Mutating a nanobody against the ribonuclease P protein component

The target was the ribonuclease P protein component from Negativicutes: MVKRFTLPKCGRLCQTKSFQAVYRSGKSYTNKLLVLYVLPNRSGKRRIGFAAGKRLGPAVVRNRLKRLLREAYRLHQGEILNGVDLVLVARQPLVKAGQAQTTKAFLEICSKAKLMAEKL

The starting nanobody, numbered sequentially like the target, was: QVQLQESGGGLVQAGGSLRLSCAASGSGSILYSMGWYRQAPGKEREFVAGIFLNGNTEYADSVKGRFTISRDNAKNTVYLQMNSLKPEDTAVYYCAVSDDPGVALPYPESAELIYWGQGTQVTVSS

Backbone model:
């Protein structure tokens, strides 16, 4: 059976309204490849959405970009603080990037946002 | 698809003030980034100020402390309050908006994802 949603419900933002709350009220952080929106929540959990704007390319390109973002998060999610709703957005230069560049940019932007579970 | 209507430009003496407005219409999408660029004769178009949907702002160093950007999300309108104007501020001012949440003014690689206004002339006489 193919799921109607390709995303697990736990840990993911699933609806346009959830993305809009983060965009409207969250803080944004930017580097060359990514924008990260961060909205603190009261649940103590972490939820993340992945976005690639329609003008970045056809669906196959945008789906690849979202896959790059999702994989960077999946590999490093244990390093990220909880209590936040996140939207991670591909920027145009990510179209030409590989997984290594995406993962590096993700960790850098999380550090900029003070989301890393870092030793002081 | 997005139409921009700019207003508020004109001729002003040095030390004076102007307020630019840019109303966006025709967008079915949220405008995540709105801002202003300017182009003086013989120069490249340069970033002036930008504002995100959440209210975060960015300014070029040359205008910090003198210019204030704001937006009215209900009206899809961005404003630029320009105080303490100098002859160096003379330029055509362009409204810039984007419906892509990955566009962060002033990053140059975002230019093709931006809708541009027709421009409004600001002339500051000494």
């Amino acid at each position: 059976m193919v799921k109607r949603f390709t995303l697990p419900k736990c840990g993911r933002l699933c609806q346009t309204k959830s993305f809009q709350a983060v965009y409207r009220s969250g803080k944004s952080y930017t580097n060359k490849l990514l924008v990260l929106y961060v909205l603190p929540n009261r649940s103590g959990k972490r939820r993340i959405g992945f976005a690639a704007g329609k003008r970045l390319g056809p669906a196959v390109v945008r789906n690849r970009l979202k896959r790059l973002l999702r994989e960077a998060y999946r590999l490093h999610q244990g390093e990220i603080l909880n209590g936040v709703d996140l939207v991670l957005v591909a920027r145009q230069p990510l179209v030409k990037a590989g997984q290594a560049q995406t993962t590096k940019a993700f960790l850098e932007i999380c550090s900029k946002a003070k989301l890393m579970a870092e030793k002081l | 698809q997005v139409q921009l209507q700019e207003s508020g430009g004109g001729l002003v003496q040095a030390g004076g003030s102007l307020r630019l407005s840019c109303a966006a219409s025709g967008s079915g999408s949220i405008l995540y980034s709105m801002g202003w660029y300017r182009q003086a004769p013989g120069k490249e178009r340069e970033f002036v100020a930008g504002i995100f949907l959440n209210g975060n702002t960015e300014y070029a160093d040359s205008v910090k402390g003198r210019f204030t950007i704001s937006r009215d999300n209900a009206k899809n309108t961005v404003y630029l309050q320009m105080n303490s104007l100098k002859p160096e501020d003379t330029a055509v001012y362009y409204c810039a908006v984007s419906d892509d949440p990955g566009v962060a003014l002033p990053y140059p690689e975002s230019a093709e994802l931006i809708y541009w206004g027709q421009g409004t002339q600001v002339t500051v006489s000494s």

None of these binders was made or tested, and all structures and binding effects are predictions.

The first mutation was L to N at position 113, in CDR3, where the leucine lay against the target's R55 and hydrogen-bonded to it through the backbone. Versus the starting design, the mutant was predicted to bind worse. Asparagine still touched R55, but the backbone bond was gone, perhaps because the smaller, polar side chain seated the loop differently.

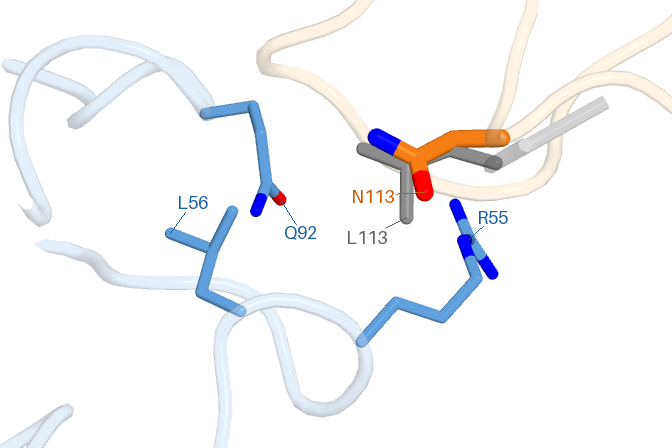
L to N at binder position 113 beside target R55, L56 and Q92, with the old side chain gray, the new one orange and the target's residues blue. The close-ups each come from a single predicted structure, whose polar contacts are dashed; a bond that most other predictions lack is treated as absent in the text.

Next came P to K at position 106, a CDR3 residue with no lasting target contact. This mutant was expected to bind far more avidly than the starting design, and it became the working design. Lysine made no stable contact either, but in CDR2, F52 now met the target's Y37, and N54 and N56 gained hydrogen bonds to the target's S28. Removing proline's backbone constraint may have let the loops settle better.

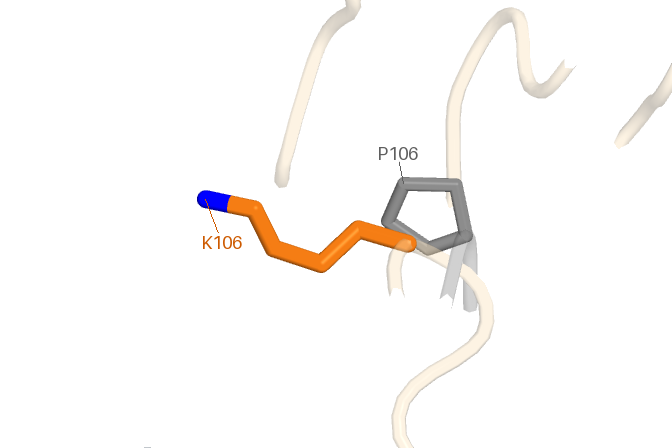
P to K at binder position 106, with no target residue near enough to draw.

The neighboring leucine, likewise without a regular partner on the target, was changed from L to F at position 105. Predicted binding was higher, and the mutation was kept. The ring also stayed off the target, yet binder F52 and E58 engaged target T30, and the backbone of binder P108 bonded to target R91. The effect was presumably indirect, through loop shape.

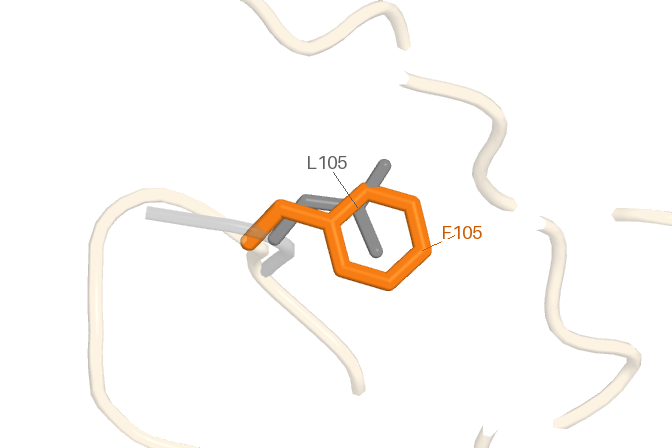
L to F at binder position 105, with no target residue in drawing range.

The mutation E to I at position 109 replaced a CDR3 glutamate that formed a salt bridge with the target's R91. With isoleucine in the sequence, modelled affinity was lower. The new side chain only grazed R91, and binder F52 and E58 let go of target T30. Either the missing charge pair or that wider shift could have contributed.

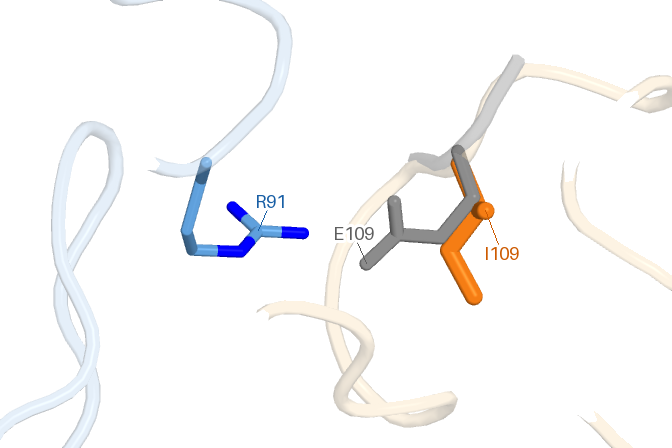
E to I at binder position 109, with target R91.

The same bridging glutamate was then changed from E to Y at position 109. This binder was predicted to underperform the working design by a wide margin. Tyrosine found no consistent partner, and the CDR2 contacts with target T30 again disappeared. In this setting the ring apparently offered nothing in exchange for the salt bridge.

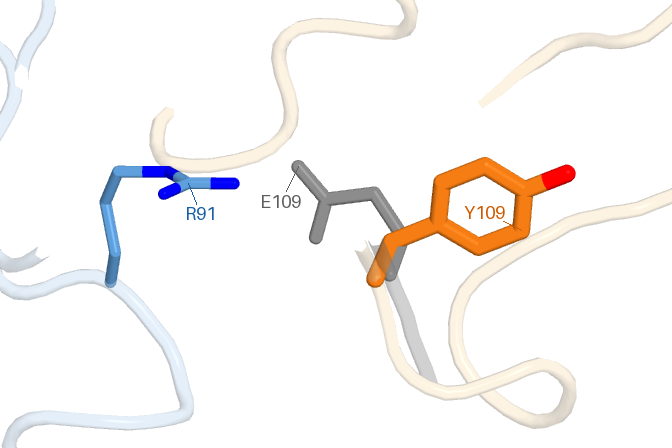
E to Y at binder position 109, with target R91.

Then K to P at position 106 put proline back in place of the outlying lysine, now with F105 alongside. Versus the working design, the mutant was computed to bind far worse. Proline remained clear of the target, while binder F52 lost its hold on target T30 and Y37. This supported the idea that position 106 influenced how the rest of the binder sat.

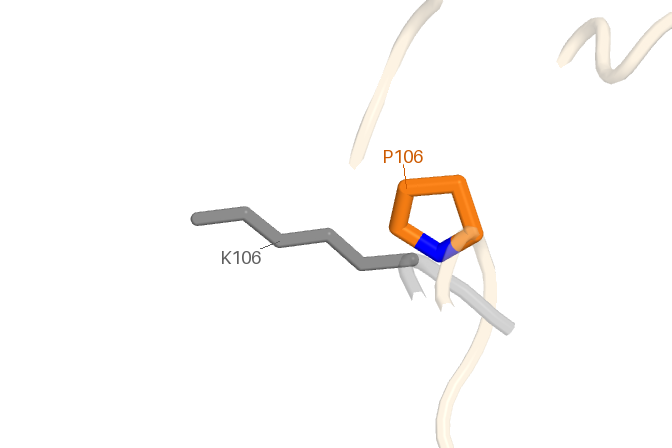
K to P at binder position 106, with no target residue close enough to show.

By now the binder's L113 rested against target R55, L56 and Q92, and the next mutation was L to E at position 113. The mutant was expected to bind much less avidly than the working design. Glutamate formed a salt bridge with R55 but left L56 and Q92, and the bridge from binder E109 to target R91 was lost. The new charge pair seemingly did not make up for those losses.

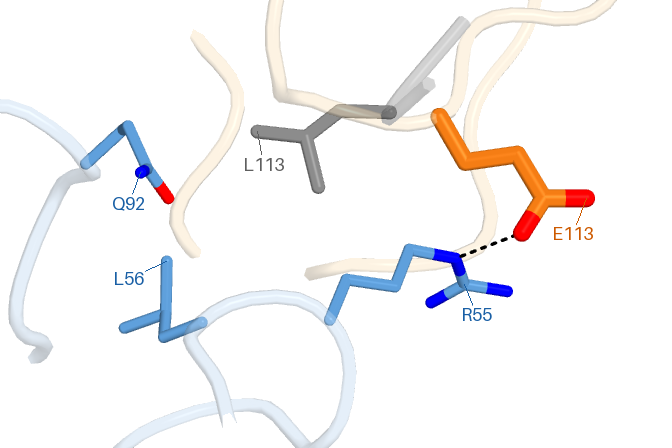
L to E at binder position 113, with target R55, L56 and Q92.

In CDR2, F to Y at position 52 added a hydroxyl to a ring that sat on the target's S28, T30 and Y37. Predicted binding was far lower. Tyrosine kept no persistent contact, and binder E58 lost its bond to target T30. The snug site on these strands probably had no room for the hydroxyl, or no partner to repay its burial.

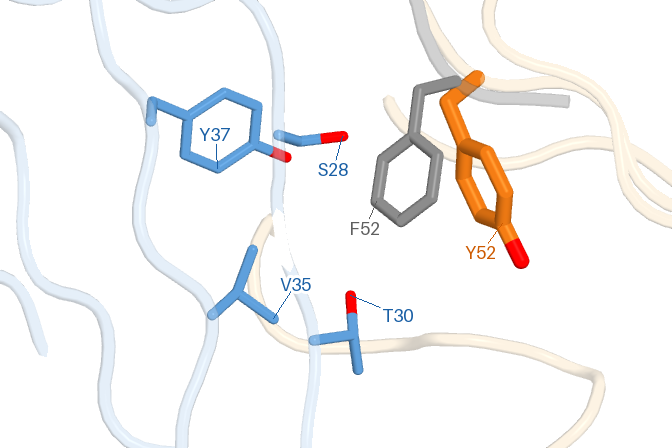
F to Y at binder position 52, with target S28, T30, V35 and Y37.

The mutation E to R at position 109 reversed the charge of the residue paired with target R91. Once arginine was in place, computed affinity was much lower. It lay against target P93 instead, and binder L113 came away from target L56. Repulsion from R91 was a plausible cause, though new backbone bonds to R91 suggested that the loop had also rearranged.

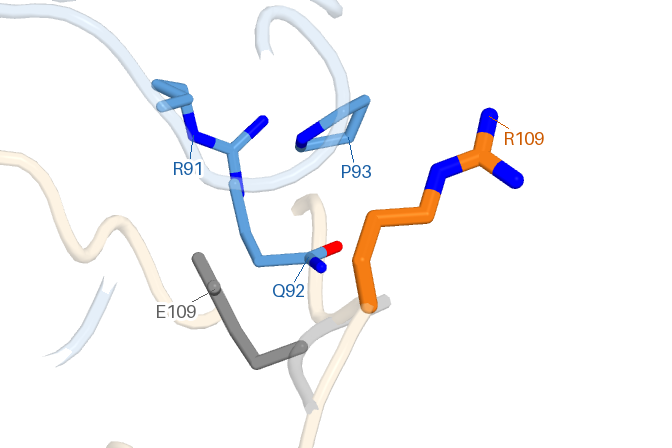
E to R at binder position 109, with target R91, Q92 and P93.

At the end of CDR3, Y to E at position 115 replaced a tyrosine that both lay against and hydrogen-bonded to target R55. This binder roughly matched the working design in predicted binding and was not kept. Glutamate merely brushed R55. General attraction to the basic surface may have offset the loss, or the tyrosine may have contributed little.

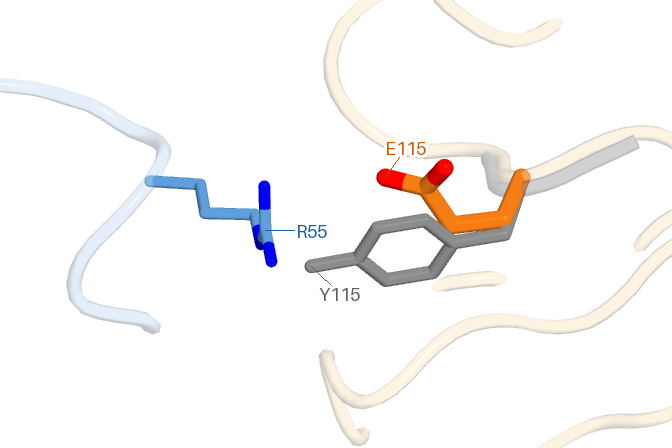
Y to E at binder position 115, with target R55.

Back in CDR2, N to T at position 56 changed a residue hydrogen-bonded to the backbone of target S28. Versus the working design, the mutant was predicted to bind better, and it was carried forward. Threonine preserved the bond and also nestled against S28, while binder P101 gained contact with target Y37. Its short, branched side chain likely suited the strand by offering both a hydroxyl and a methyl group.

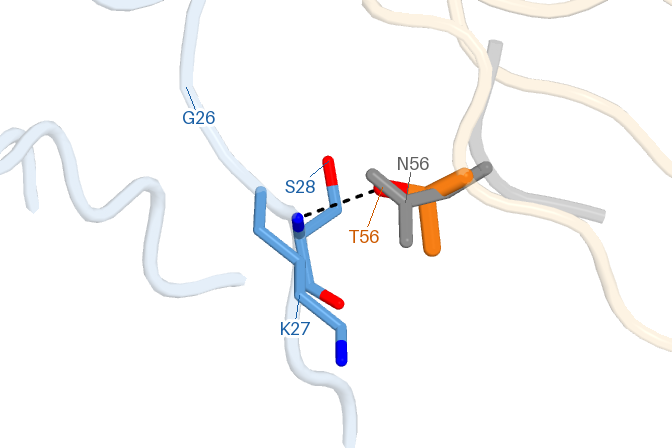
N to T at binder position 56, with target G26, K27 and S28.

Next was F to R at position 52, where the ring now covered target S28, T30, V35 and Y37. The mutant was expected to bind far less avidly than the working design. Arginine touched S28 and hydrogen-bonded to Y37 but abandoned T30 and V35, and binder N54 and T56 lost their bonds to S28. As with tyrosine, a more polar side chain seemed a poor fit for this partly hydrophobic patch.

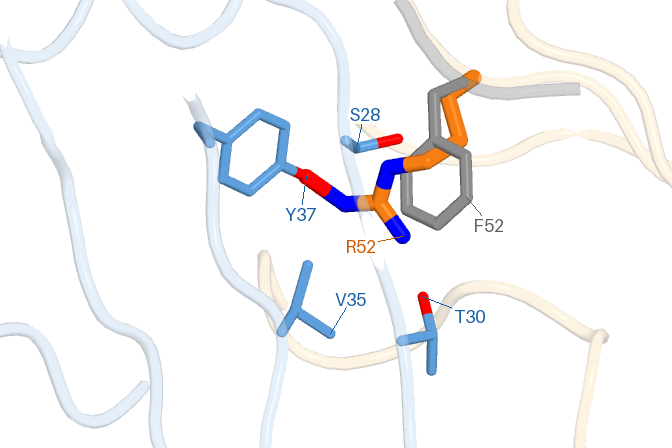
F to R at binder position 52, with target S28, T30, V35 and Y37.

The mutation D to N at position 100 neutralized a CDR3 residue that only skimmed target G53 and L56. Modelled binding was essentially steady, and the aspartate stayed. Asparagine was equally peripheral, suggesting that the charge here did little.

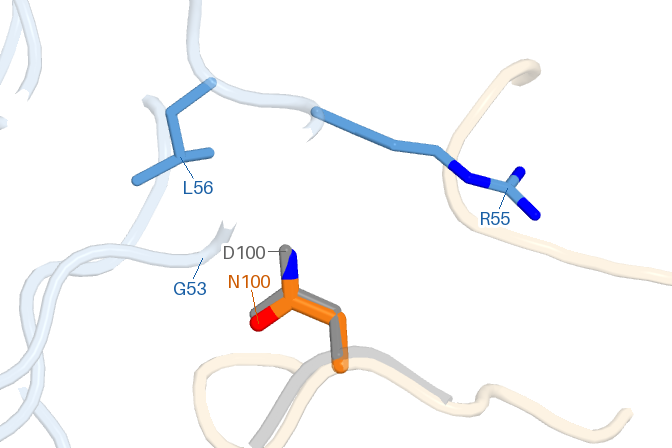
D to N at binder position 100, with target G53, R55 and L56.

In CDR1, Y to F at position 32 removed the hydroxyl from a residue that bonded to target Q20 and leaned on target Y23. With phenylalanine there, predicted affinity was about unchanged, and the mutation was not adopted. The ring stayed on Y23 without the bond to Q20, so the aromatic contact was probably the more useful part.

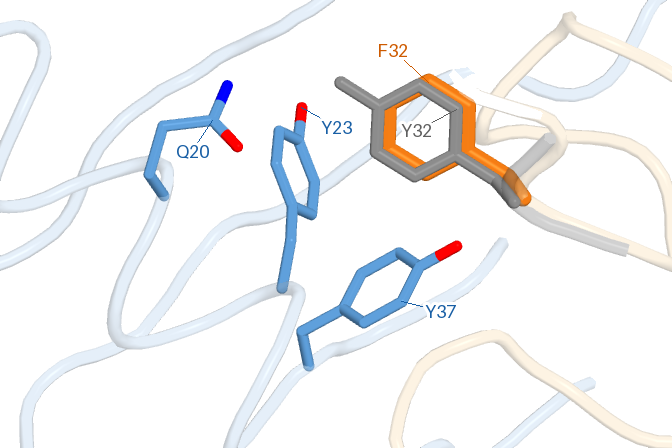
Y to F at binder position 32, with target Q20, Y23 and Y37.

The mutation E to Y at position 109 was revisited with T56 present, again replacing the salt-bridge partner of target R91. This time the binder approximately matched the working design in the predictions, and glutamate was retained. Tyrosine settled against target Q92 and P93, while binder A104 and the backbone of Y107 engaged R91. This alternative arrangement may have compensated for the bridge, although the contacts did not explain why it appeared only with T56.

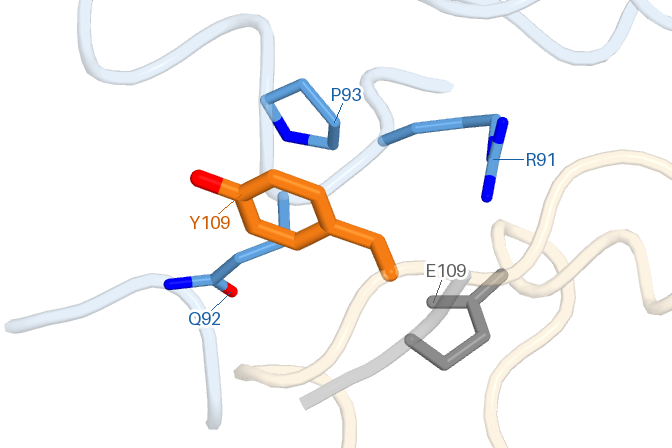
E to Y at binder position 109, with target R91, Q92 and P93.

Also repeated with T56 present was L to E at position 113, where leucine still contacted target R55, L56 and Q92. Versus the working design, the mutant was computed to bind about equally well, and it was not kept. Glutamate hardly reached R55, while binder N54 gained a bond to the backbone of target Y23. A firmer CDR2 might have made CDR3 changes easier to tolerate, but the contacts did not clearly account for the difference from the earlier result.

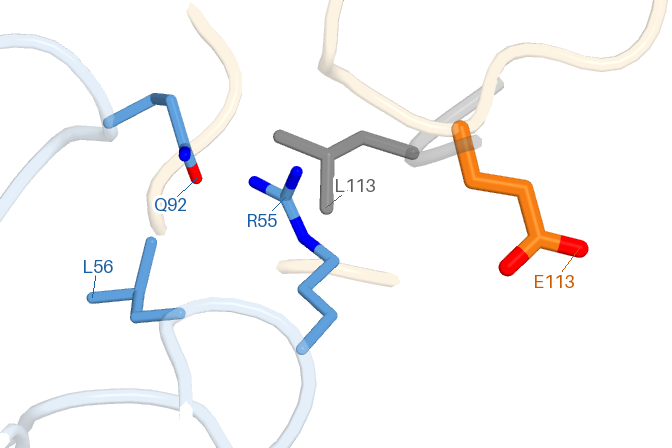
L to E at binder position 113, with target R55, L56 and Q92.

The best design overall combined P to K at position 106, L to F at position 105 and N to T at position 56. It was predicted to bind far better than the starting nanobody, with a confidently modelled interface.

Its sequence was: QVQLQESGGGLVQAGGSLRLSCAASGSGSILYSMGWYRQAPGKEREFVAGIFLNGTTEYADSVKGRFTISRDNAKNTVYLQMNSLKPEDTAVYYCAVSDDPGVAFKYPESAELIYWGQGTQVTVSS

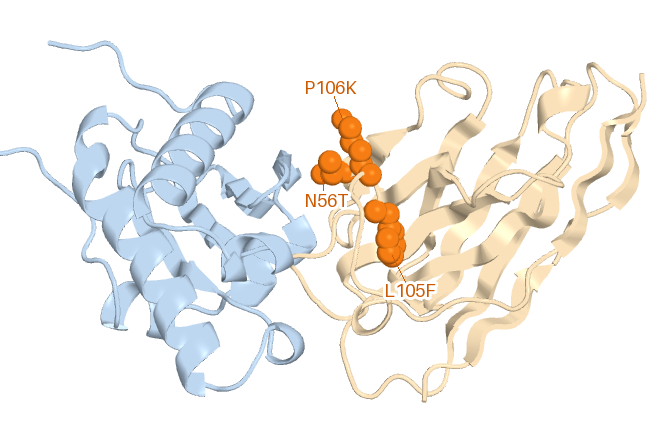
The final complex, with the target pale blue, the binder pale orange and the side chains that differ from the start as orange spheres.

The predictions favored a close fit between CDR2 and the target's strands, with phenylalanine at binder position 52 over target S28, T30, V35 and Y37, and threonine at position 56 beside target S28. Binder N54 and E58 added hydrogen bonds there, and binder P101 lay on target Y23, Y37 and V89, though none of those binder positions was varied. Either aromatic ring served at binder position 32, and the changes at 100 and 115 were tolerated.

In CDR3, the predictions favored phenylalanine at 105 and lysine at 106, even though neither held the target directly. Glutamate at 109 facing target R91, and leucine at 113 against target R55, L56 and Q92, were never bettered, although each could be replaced without clear cost once T56 was present. The main things to avoid were proline at 106, tyrosine or arginine at 52, and arginine or isoleucine at 109. Basic as this surface was, adding a glutamate near target R55 brought no predicted gain.